User: The target is a response regulator receiver domain-containing protein from Rikenellaceae, and the binder is a nanobody.

Target: MKILVVEDDEVTLKALEYRLRLSGYDISIASDGEVATKLIKGETFDLIVSDILMPHANGMELLNLVRREMKLSTPFIVMSFLGQPGNTRKAMEIGASDYVEKPIDVDELIAKIEKYKR

Starting nanobody: QVQLVESGGGVVQAGGSLRLSCAASGSISSFSVLAWYRQAPGNVRRLVAAISARRGYTNYEDSVRGRFTISRDNAENTVSLQMNSLKPEDTAIYYCNVQGVNVERGTWWDSWGQGTQVTVSS

Computed backbone of the complex, before any changes:
């Protein structure tokens, strides 16, 4: 299962990569929206995990790219801050598949990823 | 591991300003996000503003964008929230929050301050 993880904080991104690789996933990483966009346009991913509410790696813009511009149905899990139900609702309306709240519970994230495994 | 102390709350007239400050102690090199949350009576705690610790990117709740500014002072180990053009709807307990990650263990953690009351009278 090939997963793209998008997160602007390099330490957090490394920790996600480490934990998800331990679970046997094939992980690609992006620390900003420009890198993420190039990867999404140049490769096929089975799932995308993205932080939704940050500059430069704005997951709403990536979600719009995937759903509206590229018209892909790729599972898209958003990572959001606790206490932002309005932004979570907006992401689900655009076509996000699921969400997790920060601070990340990696076991919860993995359980949600497994729901989209073919 | 990290202790957080908020200050700067109080009572202010609508249209006024307040500056909240949060002093962090302990090891802060592992922080990933610093944030302010608020909780109005009868409501759940909601994000107000966040700043990424390493790259300084900011995120604001729509209702405060343009009025509030989150910042970090590395010399004083503080995170601050400048609140301008205050409205009665901004009345809440404001909480400082920091989040971090242990890369070797792949575990995430957070810590909360005790909260500081902000009351905006009309």
């Amino acid at each position: 299962m090939k997963i793209l993880v998008v997160e602007d904080d390099e330490v957090t991104l490394k920790a996600l990569e480490y934990r998800l690789r331990l679970s046997g996933y094939d992980i690609s990483i992006a620390s900003d929206g420009e890198v993420a966009t190039k990867l999404i346009k140049g490769e096929t991913f089975d799932l995308i995990v993205s932080d939704i509410l940050m500059p430069h790696a704005n997951g709403m813009e990536l979600l719009n790219l995937v759903r509206r511009e590229m018209k892909l149905s790729t599972p898209f899990i958003v990572m959001s801050f606790l206490g932002q139900p309005g932004n979570t609702r907006k992401a689900m309306e655009i076509g996000a598949s699921d969400y997790v709240e920060k601070p990340i519970d990696v076991d919860e994230l993995i359980a949600k990823i497994e729901k989209y495994k073919r | 591991q990290v202790q957080l102390v908020e200050s700067g709350g109080g009572v202010v007239q609508a249209g006024g300003s307040l500056r909240l400050s949060c002093a962090a102690s302990g090891s802060i090199s592992s922080f990933s996000v610093l944030a302010w949350y608020r909780q109005a009576p009868g409501n759940v705690r909601r994000l107000v503003a966040a700043i990424s610790a390493r790259r300084g990117y900011t995120n604001y709740e729509d209702s405060v964008r343009g009025r509030f500014t989150i910042s970090r002072d590395n010399a004083e180990n503080t995170v601050s929230l400048q609140m301008n053009s205050l409205k009665p709807e901004d009345t809440a307990i404001y909480y400082c929050n920091v989040q971090g990650v242990n890369v070797e263990r792949g575990t995430w953690w957070d810590s909360w301050g005790q909260g500081t009351q902000v009351t905006v009278s009309s």

Where is the site?

Model: It spans target helix residues, including T12, A15 and L16, and loops bearing D9, F81 and P103. Both chains are numbered sequentially, without antibody numbering. Structures and binding effects here are computed, not measured, and may be mistaken.

User: What about G106I in the nanobody's CDR3? The glycine's backbone hydrogen-bonds to target R19.

Model: Predicted affinity increases, making this mutant the current lead. Isoleucine lies against target A15, Y18 and R19, probably covering helix surface that glycine leaves bare.

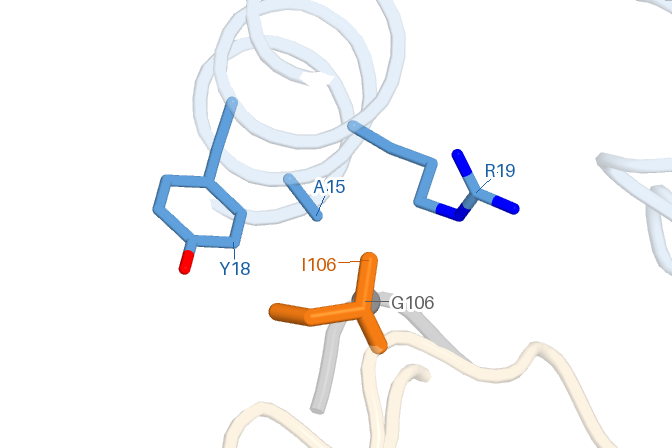
G106I beside target A15, Y18 and R19, with the old side chain gray, the new one orange and target residues blue. These views use one predicted model apiece and draw its polar contacts as dashes; the text counts only contacts that most of the models share.

User: And S32K with I106V? S32, in CDR1, touches target D9, while I106 covers that helix patch.

Model: The pair is strongly disfavored by the calculation. No reliable binding arrangement emerges, and neither replacement can be blamed alone.

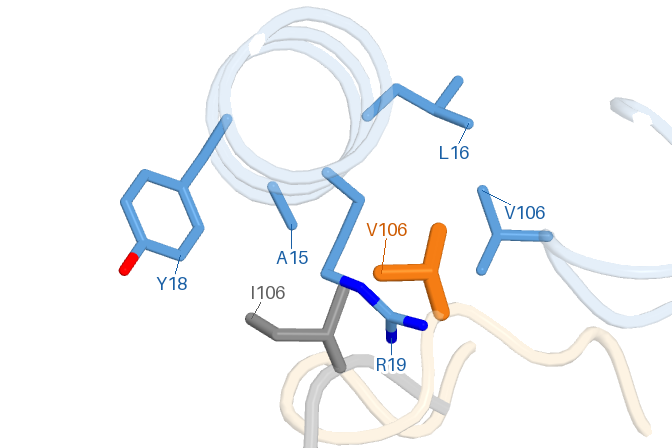
I106V near target A15, Y18 and R19.

User: W108F? This CDR3 tryptophan contacts target T12, A15, L16, P103 and I104.

Model: It is expected to be a stronger binder and becomes the current lead, retaining I106. Phenylalanine keeps those contacts and reaches the target's V106. The smaller ring may fit this largely nonpolar pocket better.

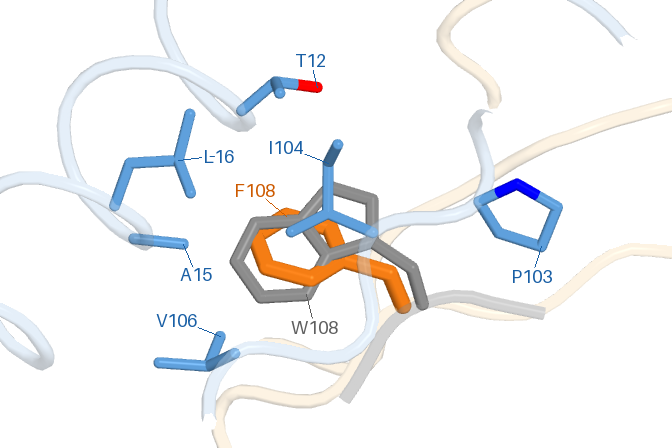
W108F among target T12, A15, L16, P103, I104 and V106.

User: What if F108A puts alanine in that pocket?

Model: Predicted affinity decreases sharply, and the model cannot place the nanobody with confidence. A methyl group presumably leaves the pocket mostly empty.

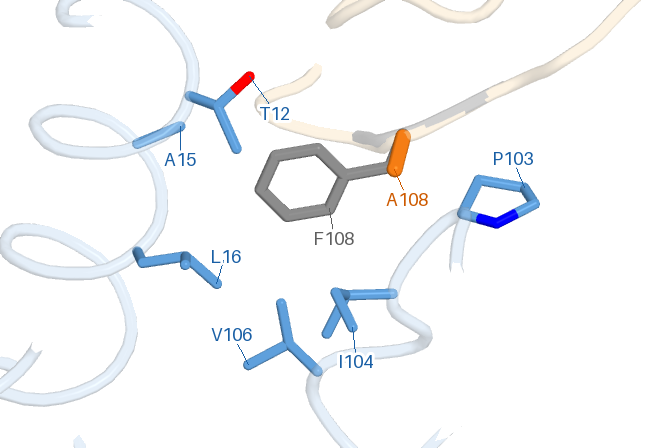
F108A with target T12, L16 and I104.

User: T58V, in CDR2? The threonine only grazes target P55.

Model: Predicted affinity is essentially unchanged, so the current lead stays. Valine makes no lasting target contact, suggesting a peripheral position.

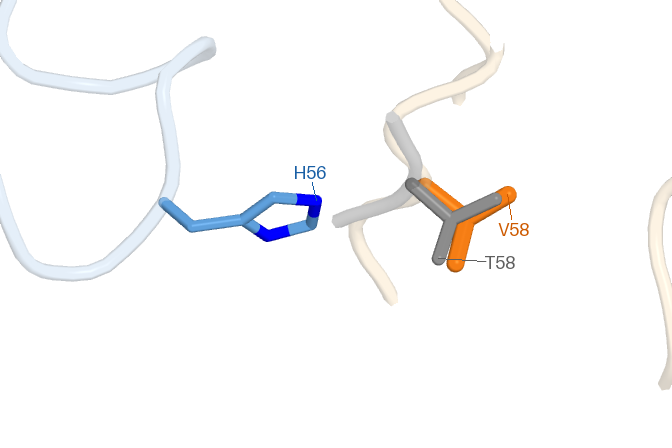
T58V near target H56.

User: R54V? This CDR2 arginine forms a salt bridge with target D9 and touches V11.

Model: The mutant is expected to be a much weaker binder. Valine has no consistent contact with the target. Losing the charge pairing likely outweighs contacts gained elsewhere with target F81 and Q84.

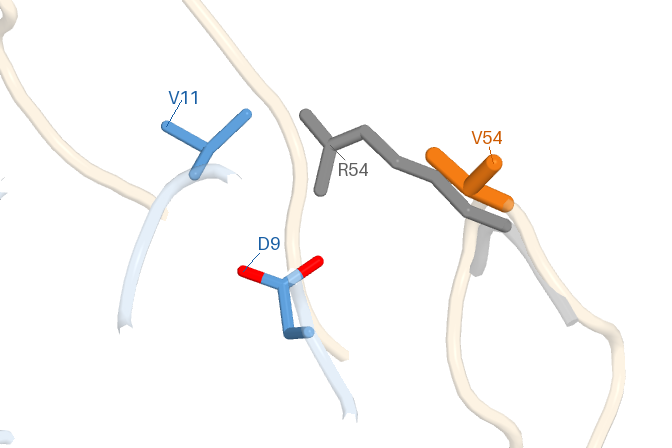
R54V beside target D9 and V11.

User: How does F108I fare, in the pocket between target L16 and P103?

Model: The calculation heavily disfavors it. Isoleucine reaches only target L16, and the nanobody's Y37 loses its hydrogen bond to the target's L82 backbone. Being hydrophobic seems insufficient without the ring's breadth.

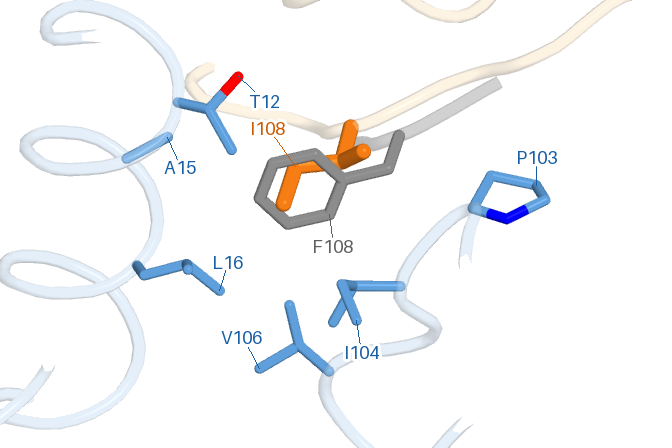
F108I among target L16, P103 and I104.

User: I106L with F108W? I106 rests on target A15, Y18 and R19, also hydrogen-bonding to R19 through its backbone; F108 occupies the pocket.

Model: Predicted affinity decreases. Tryptophan keeps the pocket contacts, but leucine loses R19. That loss may contribute, though tryptophan alone already compares unfavorably with phenylalanine.

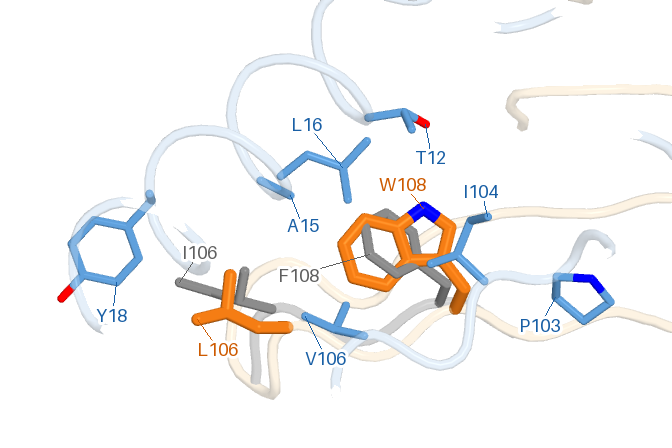
I106L and F108W with target A15, L16, Y18 and I104.

User: And I106G alone, at that same helix patch?

Model: This reversion is expected to be a weaker binder. The backbone hydrogen bond to target R19 survives while the packing disappears, suggesting that isoleucine's side chain provides the benefit.

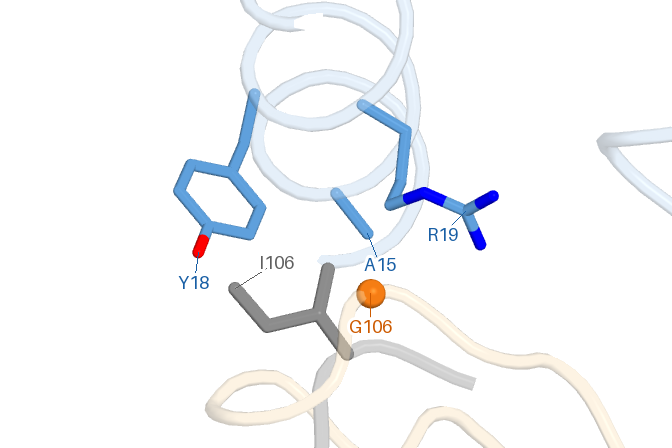
I106G beside target A15, Y18 and R19.

User: F108L with D110G? Both the pocket phenylalanine and D110, also in CDR3, touch target P103.

Model: The combination is disfavored by the calculation. Leucine contacts only target L16 and I104, and glycine hardly reaches P103. Poorer pocket filling is plausible, but the effects cannot be separated.

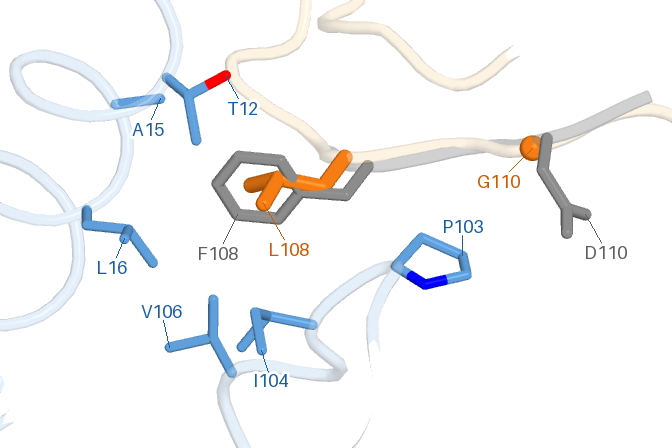
F108L and D110G near target L16, P103 and I104.

User: F108R, replacing the ring beside target L16 and I104?

Model: A large decrease in affinity is predicted, with no dependable model of the complex. Burying a charge among nonpolar side chains is probably costly.

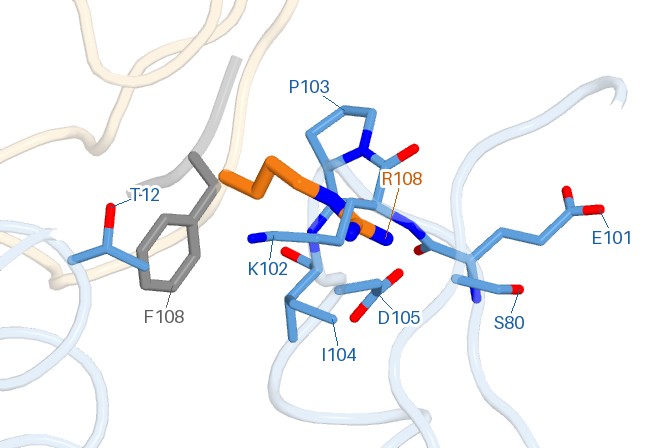
F108R laid onto the earlier design's pose, near target T12, K102, P103 and I104.

User: S52H, in CDR2? The serine just brushes target D8.

Model: Predicted affinity decreases. Histidine gains contact with target F81, as do the nanobody's L47 and A50, so the contacts do not explain this result.

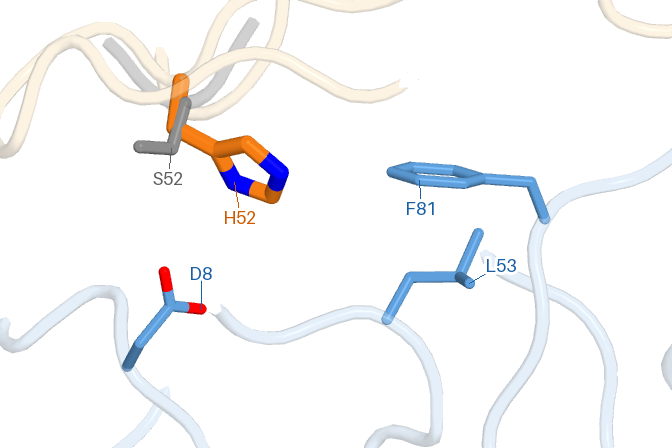
S52H near target D8, L53 and F81.

User: F31I with A50L? F31, in CDR1, skims target D9; A50, in CDR2, lightly touches target L53 and F81.

Model: The calculation favors this mutant, and both replacements join I106 and F108 in the current lead. L50 nestles against target M54 and F81, while I31 makes no persistent target contact. Added hydrophobic packing is a likely reason, though neither replacement is tested alone.

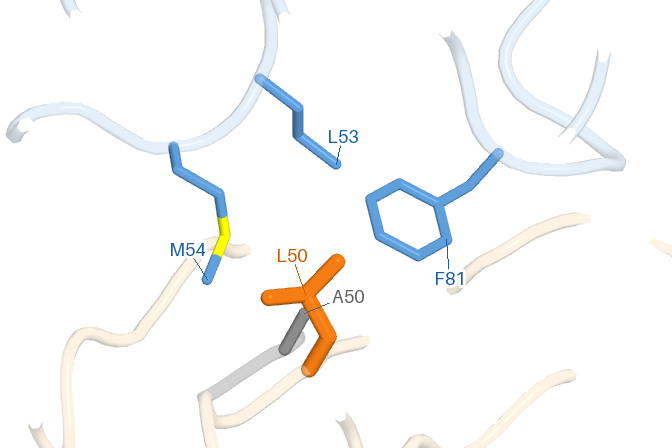
A50L beside target L53, M54 and F81.

User: D110A? The aspartate sits against target P103.

Model: The calculation shows no clear preference, and the current lead keeps D110. Alanine also touches P103, so the negative charge appears dispensable.

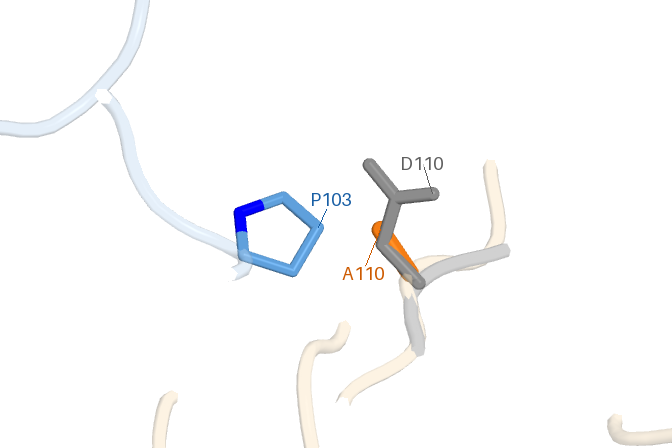
D110A beside target P103.

User: R55V with Y57F, both in CDR2? R55 faintly contacts target D8 and S31, and Y57 grazes target D8, M54 and H56.

Model: Binding is expected to stay about the same, and neither is kept. Valine brushes target D8 and P55, while phenylalanine settles against L53, M54 and P55. That extra packing brings no net predicted gain.

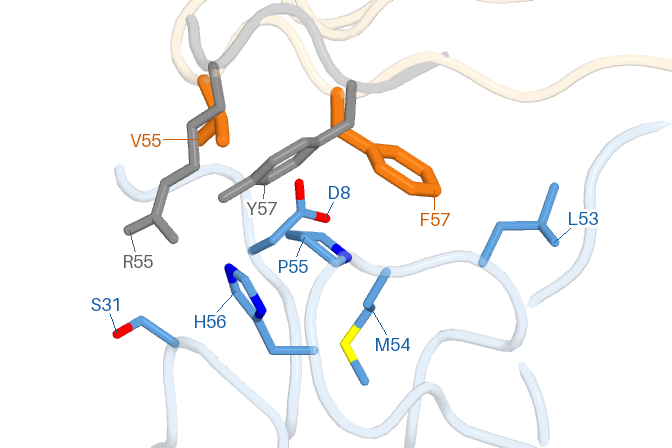
R55V and Y57F near target D8, L53, M54 and P55.

User: S32K with R55K? S32 touches target D9, and R55 sits loosely by target D8 and S31.

Model: This is expected to be a weaker binder. K32 touches target D9 and V11 without forming a salt bridge, and K55 has no stable target contact. Both mutants containing K32 are disfavored, but each carries another replacement, so its role is uncertain.

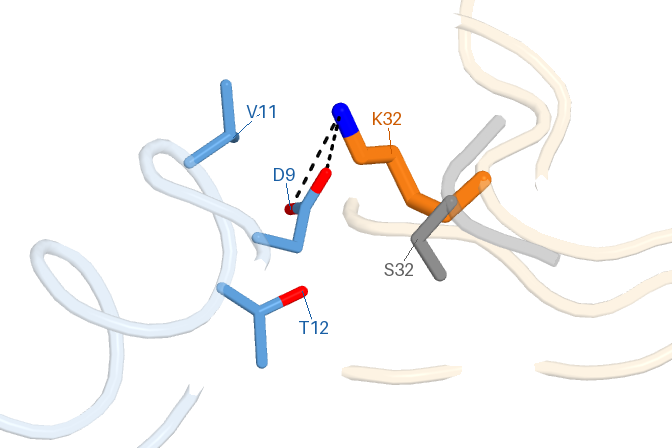
S32K beside target D9, V11 and T12.

User: S32N with R54Y? Both original residues contact target D9.

Model: Predicted affinity decreases greatly. Asparagine hydrogen-bonds to target D9 and T12, but tyrosine scarcely reaches D9, and the nanobody's V101 loses target T12. As with R54V, removing the positive charge beside D9 may be responsible, though N32 could contribute.

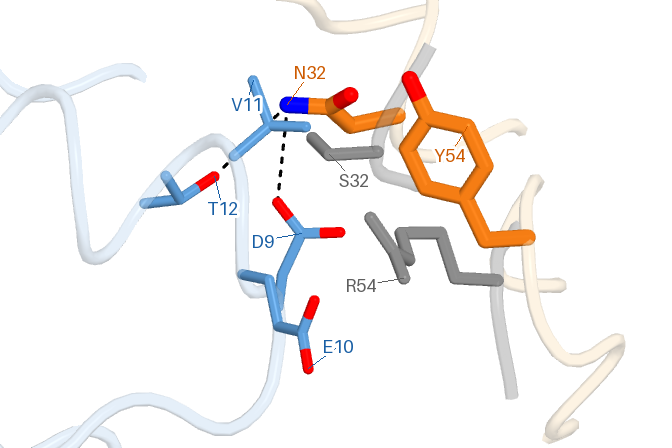
S32N and R54Y near target D9, V11 and T12.

User: Which design is best overall, and what does this target want?

Model: The one carrying F31I, A50L, G106I and W108F. It is expected to be a much stronger binder than the start, and its interface is modelled with confidence.

Final nanobody: QVQLVESGGGVVQAGGSLRLSCAASGSISSISVLAWYRQAPGNVRRLVALISARRGYTNYEDSVRGRFTISRDNAENTVSLQMNSLKPEDTAIYYCNVQGVNVERITFWDSWGQGTQVTVSS

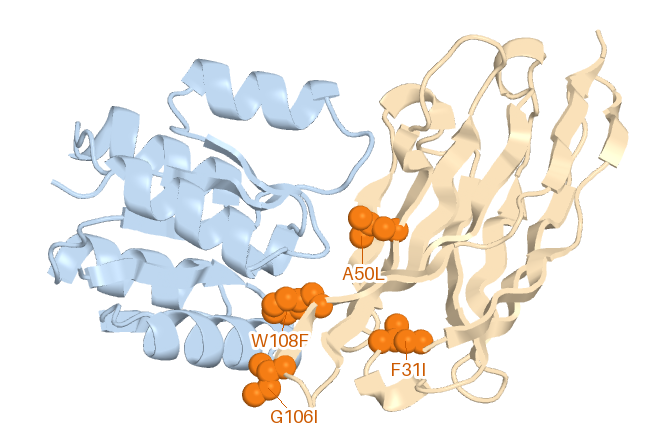
The final complex, with the target pale blue, the binder pale orange and side chains that differ from the start as orange spheres.

The predictions favor an aromatic ring at nanobody position 108, preferably phenylalanine, in the pocket around target L16, P103 and I104. They favor isoleucine at 106 against target A15, Y18 and R19, and arginine at 54 beside target D9. Leucine at 50, against target M54 and F81, is favored together with I31. The nanobody's framework residues Y37 and L47 hydrogen-bond to the target backbone at L82 and G83, and its Q99 to that of K102, though none is varied.

Nanobody positions 58 and 110, and the 55 and 57 pair, tolerate the replacements V58, A110 and V55 with F57, without predicted gain. The calculations argue against small, aliphatic or charged side chains at 108, glycine at 106, histidine at 52, and giving up the arginine at 54.